# Nanobody variants against UPF0145 protein MJ1413

The target is UPF0145 protein MJ1413 from Methanocaldococcus jannaschii.

Target sequence: MGGMITTTTPYIEGKKIIKYLGFVHGVASVYVTVKYYEDVKDAYERALRESEDTALIRMVDNAKKLGANAIIGINSNYAMVGEKGDMIMVGIYGTAVVVEEDG

Starting nanobody, numbered sequentially along the chain: QVQLVESGGGMVQPGGSLRLSCAASGFTFFQYAMSWVRRAPGKGPEWVSYISSTGGDTMYADSVKGRFTISRDNAKNTLYLQMNSLKPEDTALYYCARLYRWGYEYDHWGQGTQVTVSS

Structure prediction before any mutation:
């Protein structure tokens, strides 16, 4: 149950931006843990998905606290971190805005 | 077919506790982040809490922080919400919700379990 419009585009068709609230992002990181009987590729994909889910909801929560009803220009960055490259870090970011119907 | 069945609601007095459960079936539960969402009488849905697919990350609405605890048991395909120090404003129909990919949209809901807090 969102109510927050999220998009990678700089605008939303049919909506007018009435306020720019600024940069928002969410960050998450997860150690890659290979489960019993699991292929290593599957473990990396699972960790990536978990990081993405958490990063996105953190970004949305931050935007809501600013009073946004939309986030535009969403992009993401991924990094393998840790001494053995065994941690996936995801940053998802965008511009928090208030939009209204353009008519 | 995806099914989410909430249970554990009831009537309690202010300051009481309840533990909600959500039994999941028809999908690979441990691959999905989950949330609790509530709908109070005459109001729209309100997000309550989030838990990542492994349970490693949790988030709470400000109105419930310190009082509610989300958890999951992936071996039993069950999501939980421990609710302590309940207040009349916590009265609502509580839904278990499965997050769609990319972390914020919900694609399946249970029927909900009613929590009523009154003296």
């Amino acid at each position: 149950m969102g109510g927050m419009i999220t998009t990678t585009t700089p605008y939303i068709e049919g909506k007018k931006i009435i306020k720019y609230l600024g940069f928002v992002h969410g960050v998450a990181s997860v150690y890659v843990t290979v489960k019993y009987y699991e292929d290593v590729k599957d473990a990396y994909e699972r960790a990536l998905r978990e990081s993405e889910d958490t990063a996105l909801i953190r970004m949305v929560d931050n935007a809501k606290k600013l009073g946004a009803n939309a986030i535009i220009g969403i992009n993401s960055n991924y990094a393998m971190v840790g001494e053995k490259g065994d941690m996936i870090m995801v940053g998802i970011y965008g511009t928090a805005v208030v939009v209204e119907e353009d008519g | 077919q995806v099914q989410l069945v909430e249970s554990g609601g009831g009537m309690v007095q202010p300051g009481g506790s309840l533990r909600l459960s959500c039994a999941a079936s028809g999908f690979t539960f441990f691959q999905y982040a989950m949330s609790w969402v509530r709908r109070a009488p005459g109001k729209g849905p309100e997000w309550v809490s989030y838990i990542s697919s492994t349970g490693g990350d949790t988030m709470y609405a400000d109105s419930v922080k310190g009082r509610f605890t989300i958890s999951r048991d992936n071996a039993k395909n069950t999501l939980y919400l421990q609710m302590n120090s309940l207040k009349p404003e916590d009265t609502a129909l509580y839904y278990c919700a499965r997050l769609y990919r990319w972390g914020y949209e919900y694609d399946h809901w249970g029927q909900g379990t009613q929590v009523t807090v009154s003296s």

All structures and all shifts in binding described here are computed predictions, not measurements.

## The three CDRs and the target's helical face

Carrying A33R in CDR1 and D57H in CDR2, the binder is predicted to attach to the target less firmly. In the starting design, binder Ala33 only grazes target Asp53. Binder Asp57 rests against target Thr54 and forms a salt bridge with target Arg58, although it also lies near the like charge of target Glu50.

The variant cannot be placed reliably on the target, so its contacts are unknown. Crowding by the long arginine and loss of the salt bridge are both possible causes, and the paired changes do not separate them. The starting design remains the incumbent, the best design so far and the basis for the next variant.

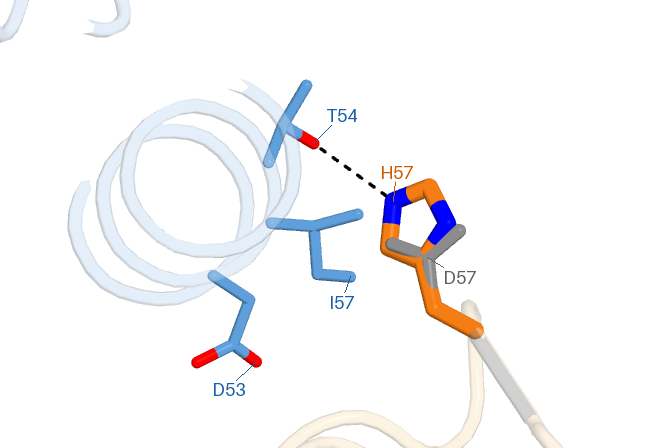
D57H near target Asp53, Thr54 and Ile57, with the old binder laid onto the new pose, the old side chain in gray, the new one in orange and target residues in blue. These views use one predicted model apiece and draw its polar contacts as dashes; the text follows the consensus of the predictions, so the two can differ.

A33G together with the CDR3 change G103N is expected to leave binding about as it is. Glycine at binder position 33 gives up alanine's faint contact with target Asp53. At position 103, a glancing contact with target Leu56 and Ile57 gives way to an equally light one with target Met4 and Thr6.

Elsewhere, the binder gains packing against target Met1 and Ile57, while its Tyr50 loses a hydrogen bond to the backbone of target Thr54 and its Trp102 leaves target Leu56. These gains and losses may roughly cancel. Neither change is kept.

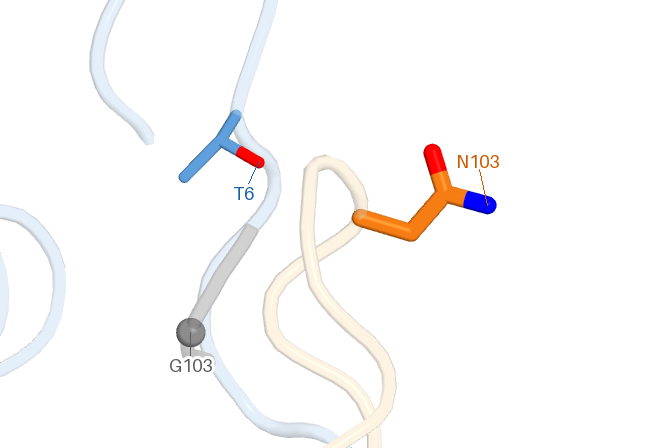
G103N beside target Thr6, with the old binder laid onto the new pose.

In this model, M59L in CDR2 with W102L in CDR3 appears to leave the binder worse at binding the target. The incumbent's Met59 lies across target Ile57, Arg58 and Asp61, and its Trp102 sits against target Leu56 and Ile92. No dependable arrangement emerges for the variant. Leucine may cover that nonpolar patch less well than a broad indole ring, or it may fit poorly at position 59. Both changes are dropped.

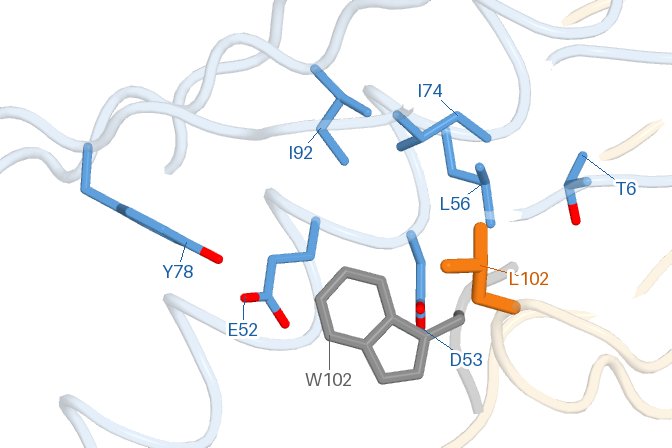
W102L among target residues including Leu56, Ile74, Tyr78 and Ile92.

A33S and M59I in the binder, when compared with the incumbent, produce far tighter predicted binding. Where alanine only brushed target Asp53, binder Ser33 now presses against it and forms a hydrogen bond. A hydroxyl suits a carboxylate and adds little bulk. Binder Ile59 keeps methionine's packing against target Ile57 and Arg58 but no longer reaches Asp61.

Binder Phe30 also gains contact with target Tyr37, binder Tyr50 meets target Asp53, and binder Asp57 is no longer close to target Glu50. The new hydrogen bond is an attractive explanation, but neither change is tested alone, so the credit belongs to the pair. This variant becomes the incumbent.

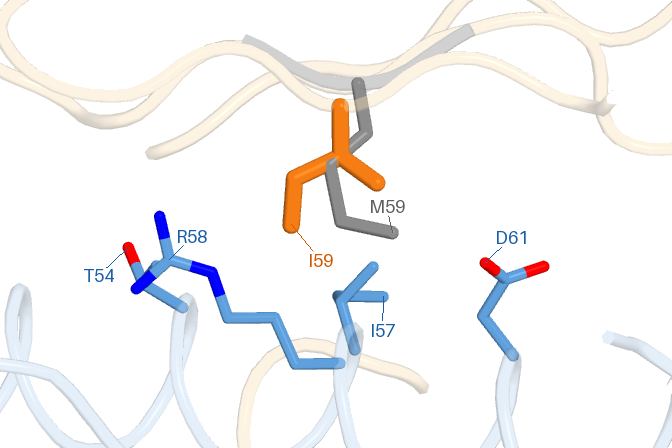
M59I with target Thr54, Ile57, Arg58 and Asp61.

## CDR2 around target Glu50 and Arg58

After T54G in the binder's CDR2, the modelled interface is plausibly as stable as before. Binder Thr54 packs against target Glu50 and hydrogen-bonds to it through both backbone and side chain. Glycine retains only the backbone bond, while the binder's framework picks up contacts with target Met1 and Asp61. The threonine side chain therefore seems to bring little net benefit, or the new contacts make up for its loss. The incumbent stands.

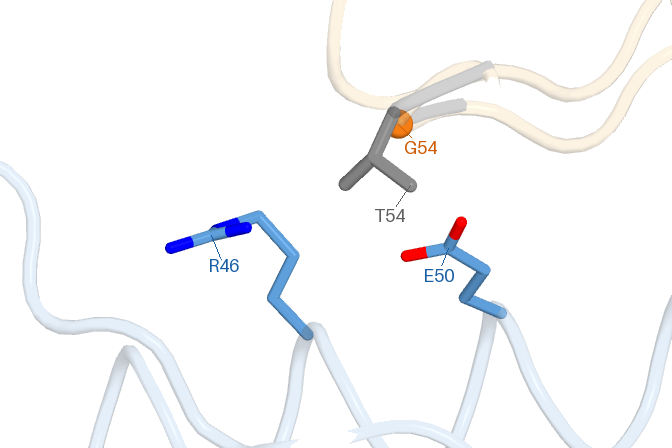
Binder change T54G with target Arg46 and Glu50.

Carrying D57Q, the binder is predicted to hold the target less firmly. Binder Gln57 still lies against target Thr54, and it adds hydrogen bonds to that residue and to the backbone of target Ser29. Being neutral, however, it cannot keep aspartate's salt bridge to target Arg58.

Some contacts appear elsewhere, but binder Phe30 leaves target Arg46, and binder Ser53 and the backbone of binder Thr54 lose hydrogen bonds to target Glu50. A likely reading is that the new bonds do not repay the lost charge pair and the disturbed loop. Asp57 stays.

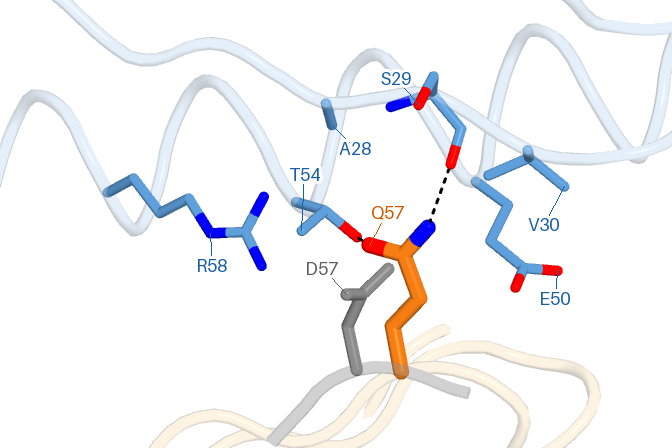
D57Q with target residues including Ser29, Glu50, Thr54 and Arg58.

T54L in the binder is expected to weaken binding. Like glycine, leucine keeps the backbone hydrogen bond to target Glu50 and loses threonine's side-chain bond and packing. Because glycine tolerates those same losses, the trouble probably lies in placing a larger, nonpolar group beside a charged surface. Gains elsewhere, including a salt bridge from binder Arg101 to target Asp53, do not rescue the variant, and it is set aside.

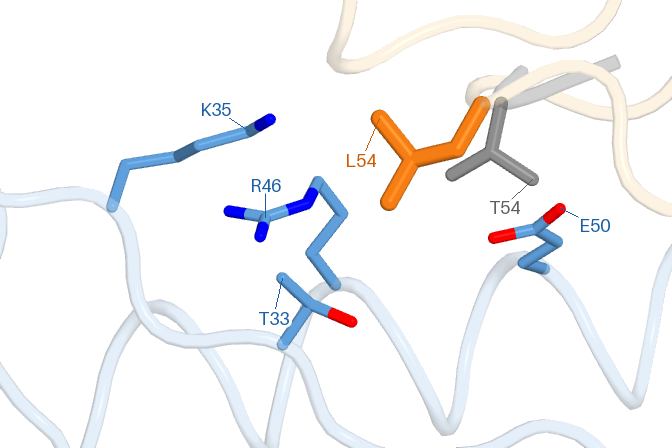
Binder change T54L with target Thr33, Lys35, Arg46 and Glu50.

In this model, S52E in CDR2 appears to leave the binder far worse at binding the target. Binder Ser52 nestles against target Glu50 and hydrogen-bonds to it. The variant has no trustworthy placement, so the explanation rests on chemistry: glutamate would replace a small hydrogen-bond donor with a longer, negative side chain right beside another negative charge. The incumbent keeps Ser52.

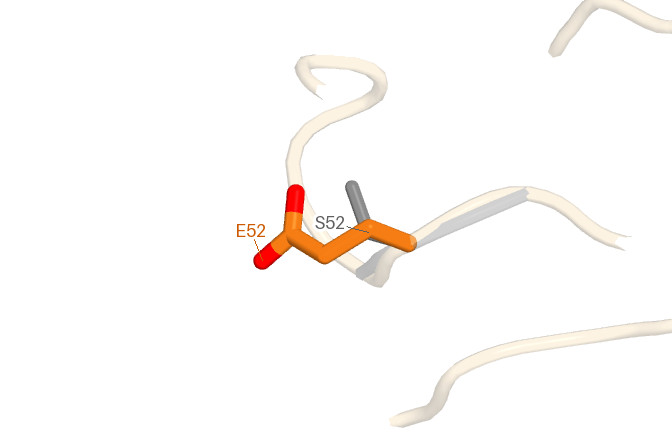
S52E with the old binder laid onto the new pose and no target residue near enough to be drawn.

After T54S in the binder, the computed interface is plausibly more stable. Serine preserves both the backbone and the side-chain hydrogen bonds to target Glu50, while giving up threonine's packing there. The gain comes even though binder Asp57 again lies near that glutamate.

The variants at binder position 54 together suggest that a hydroxyl helps and bulk has a cost. Glycine sheds both, leucine adds bulk without the hydroxyl, and serine keeps the hydroxyl on the smallest frame. T54S is carried forward.

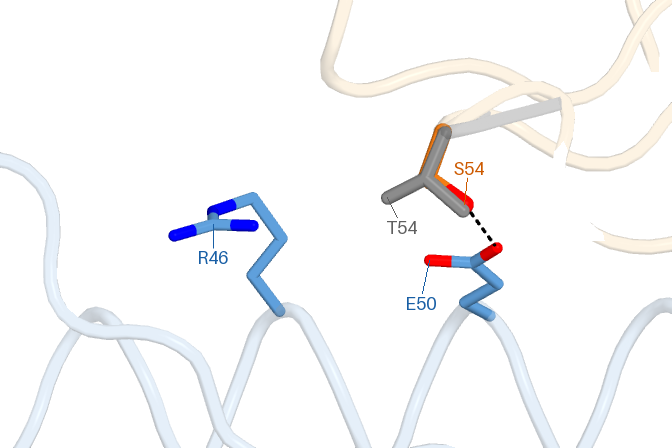
Binder change T54S with target Arg46 and Glu50.

## The serines facing target Asp53 and Glu50

Carrying S33T in CDR1, the binder is predicted to attach far less firmly. The incumbent's Ser33 is packed against target Asp53 and hydrogen-bonded to it, whereas the threonine variant yields no convincing complex. Threonine still has a hydroxyl, so its extra methyl group is the suspect: it may crowd the site or turn the hydroxyl away. A tight space would also fit the earlier variants containing glycine and arginine here. Ser33 is retained.

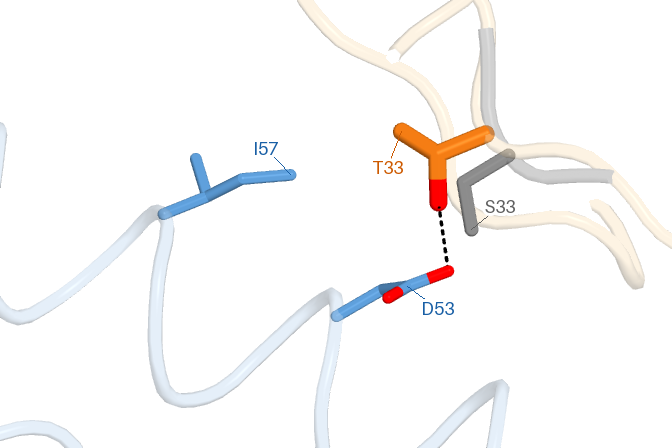
S33T with target Asp53 and Ile57.

S53K in the binder's CDR2, when compared with the incumbent, produces far looser predicted binding. Binder Ser53 hydrogen-bonds to target Glu50, and lysine might seem a natural partner for that acid. Yet the variant cannot be positioned with confidence, so no new contacts explain the result. One possibility is that the nearby target Arg46 and Arg49 repel an added positive charge. The change is not kept.

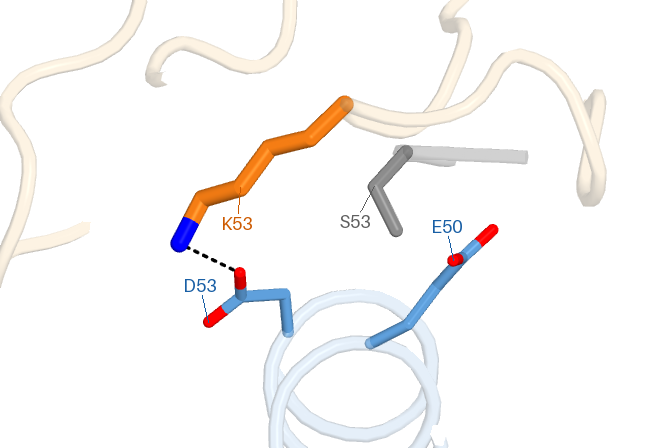
S53K with target Glu50 and Asp53.

## The flanks of the site, near target Arg46 and Ile57

F30D with Q31D, both in CDR1, is expected to improve binding. Binder Phe30 leans on target Tyr37 and Arg46, and Asp30 exchanges that packing for a salt bridge with Lys35 in a target loop. Binder Asp31, like the glutamine before it, only skims target Arg46 and Arg49.

This part of the target is rich in positive charge, so acidic side chains probably complement it. The salt bridge is the clearest new contact, but the share of each change is unknown. Both enter the incumbent.

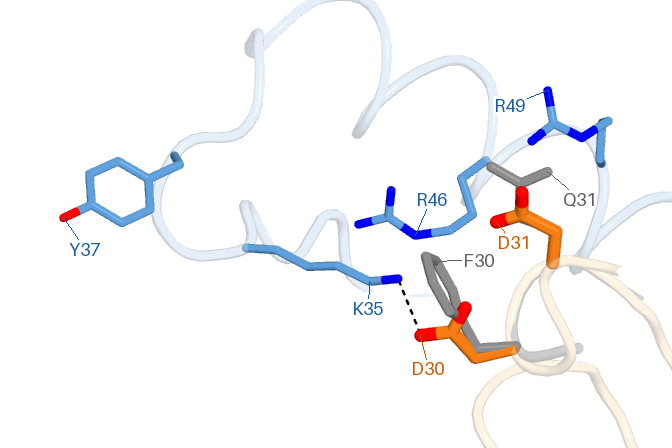
F30D and Q31D with target Lys35, Tyr37, Arg46 and Arg49.

In this model, I59F in CDR2 appears to leave the binder far worse at binding the target. Isoleucine fits against target Ile57 and Arg58. Phenylalanine keeps the first contact but trades the second for target Asp61, and the binder shifts on the target.

Binder Tyr50 loses its packing against target Thr54, while new contacts form with target Arg49, Ile57 and Ile74. The rigid ring may be too large for the original fit, forcing an arrangement that is poorer despite those additions. Ile59 stays.

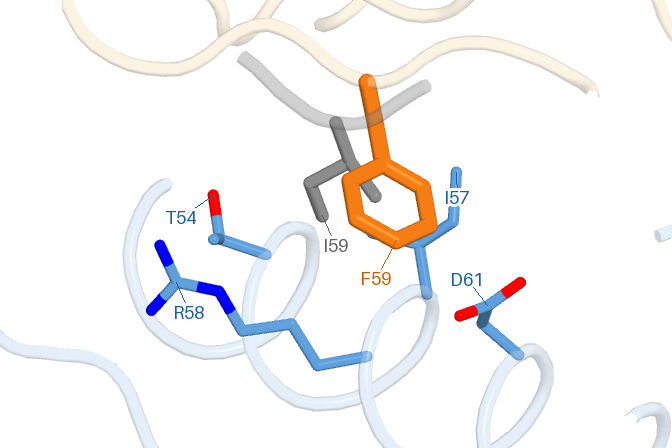
I59F with target Thr54, Ile57, Arg58 and Asp61.

S53I in the binder, when compared with the incumbent, produces slightly tighter predicted binding. Serine's hydrogen bond to target Glu50 is lost, but isoleucine settles against target Arg46, Arg49 and Glu50. Binder Asp57 is also no longer close to the like charge of that glutamate.

Long charged side chains have hydrocarbon stems, and isoleucine can plausibly use that surface without bringing in the positive charge that lysine does. The lost hydrogen bond may be why the gain is small. S53I is kept.

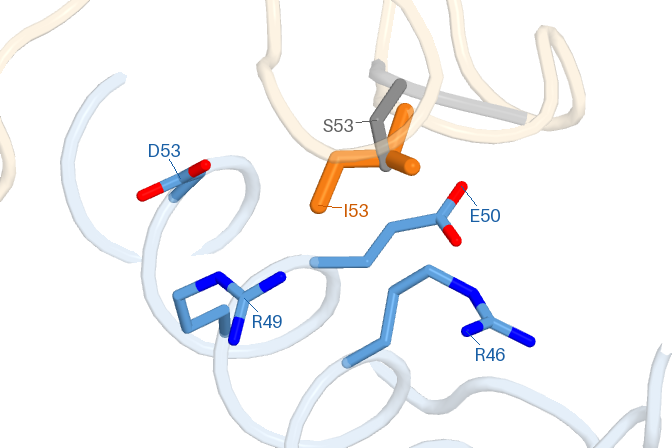
S53I with target Arg46, Arg49, Glu50 and Asp53.

## The interface as a whole

The best design of the series carries F30D, Q31D, A33S, S53I, T54S and M59I. It is predicted to bind far better than the starting design, and its interface is modelled with moderate confidence.

Final sequence: QVQLVESGGGMVQPGGSLRLSCAASGFTFDDYSMSWVRRAPGKGPEWVSYISISGGDTIYADSVKGRFTISRDNAKNTLYLQMNSLKPEDTALYYCARLYRWGYEYDHWGQGTQVTVSS

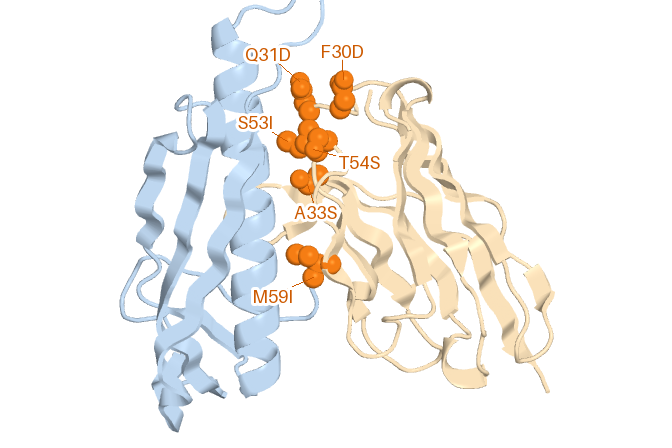
The whole final complex, with the target in pale blue, the binder in pale orange and the side chains that differ from the start as orange spheres.

The predictions favor small hydroxyl side chains facing the acids on the target's helical face: binder Ser33 for target Asp53, and binder Ser52 and Ser54 for target Glu50. Around this center they favor acidic side chains opposite basic ones. In the final model, binder Asp30, Asp31 and Asp57 form salt bridges with target Lys35, Arg49 and Arg58, respectively.

For packing, the predictions favor isoleucine at binder positions 53 and 59. Binder Tyr50 lies over target Asp53, Thr54 and Ile57 and hydrogen-bonds to the threonine, while binder Tyr104 covers target Leu56, Ile57 and Val60. Binder Leu99 and Arg101 add packing against target Asp53 and Arg49, respectively. The tyrosines, Leu99 and Arg101 are never varied, so their value is inferred from contacts alone.

The predictions argue against going larger than serine at binder position 33, and against glutamate at 52, lysine at 53, leucine at 54, loss of the negative charge at 57 and a phenylalanine ring at 59. Overall, they favor a binder that stays compact beside the target's acids, pairs with the surrounding positive charges and packs along the helical face without crowding it.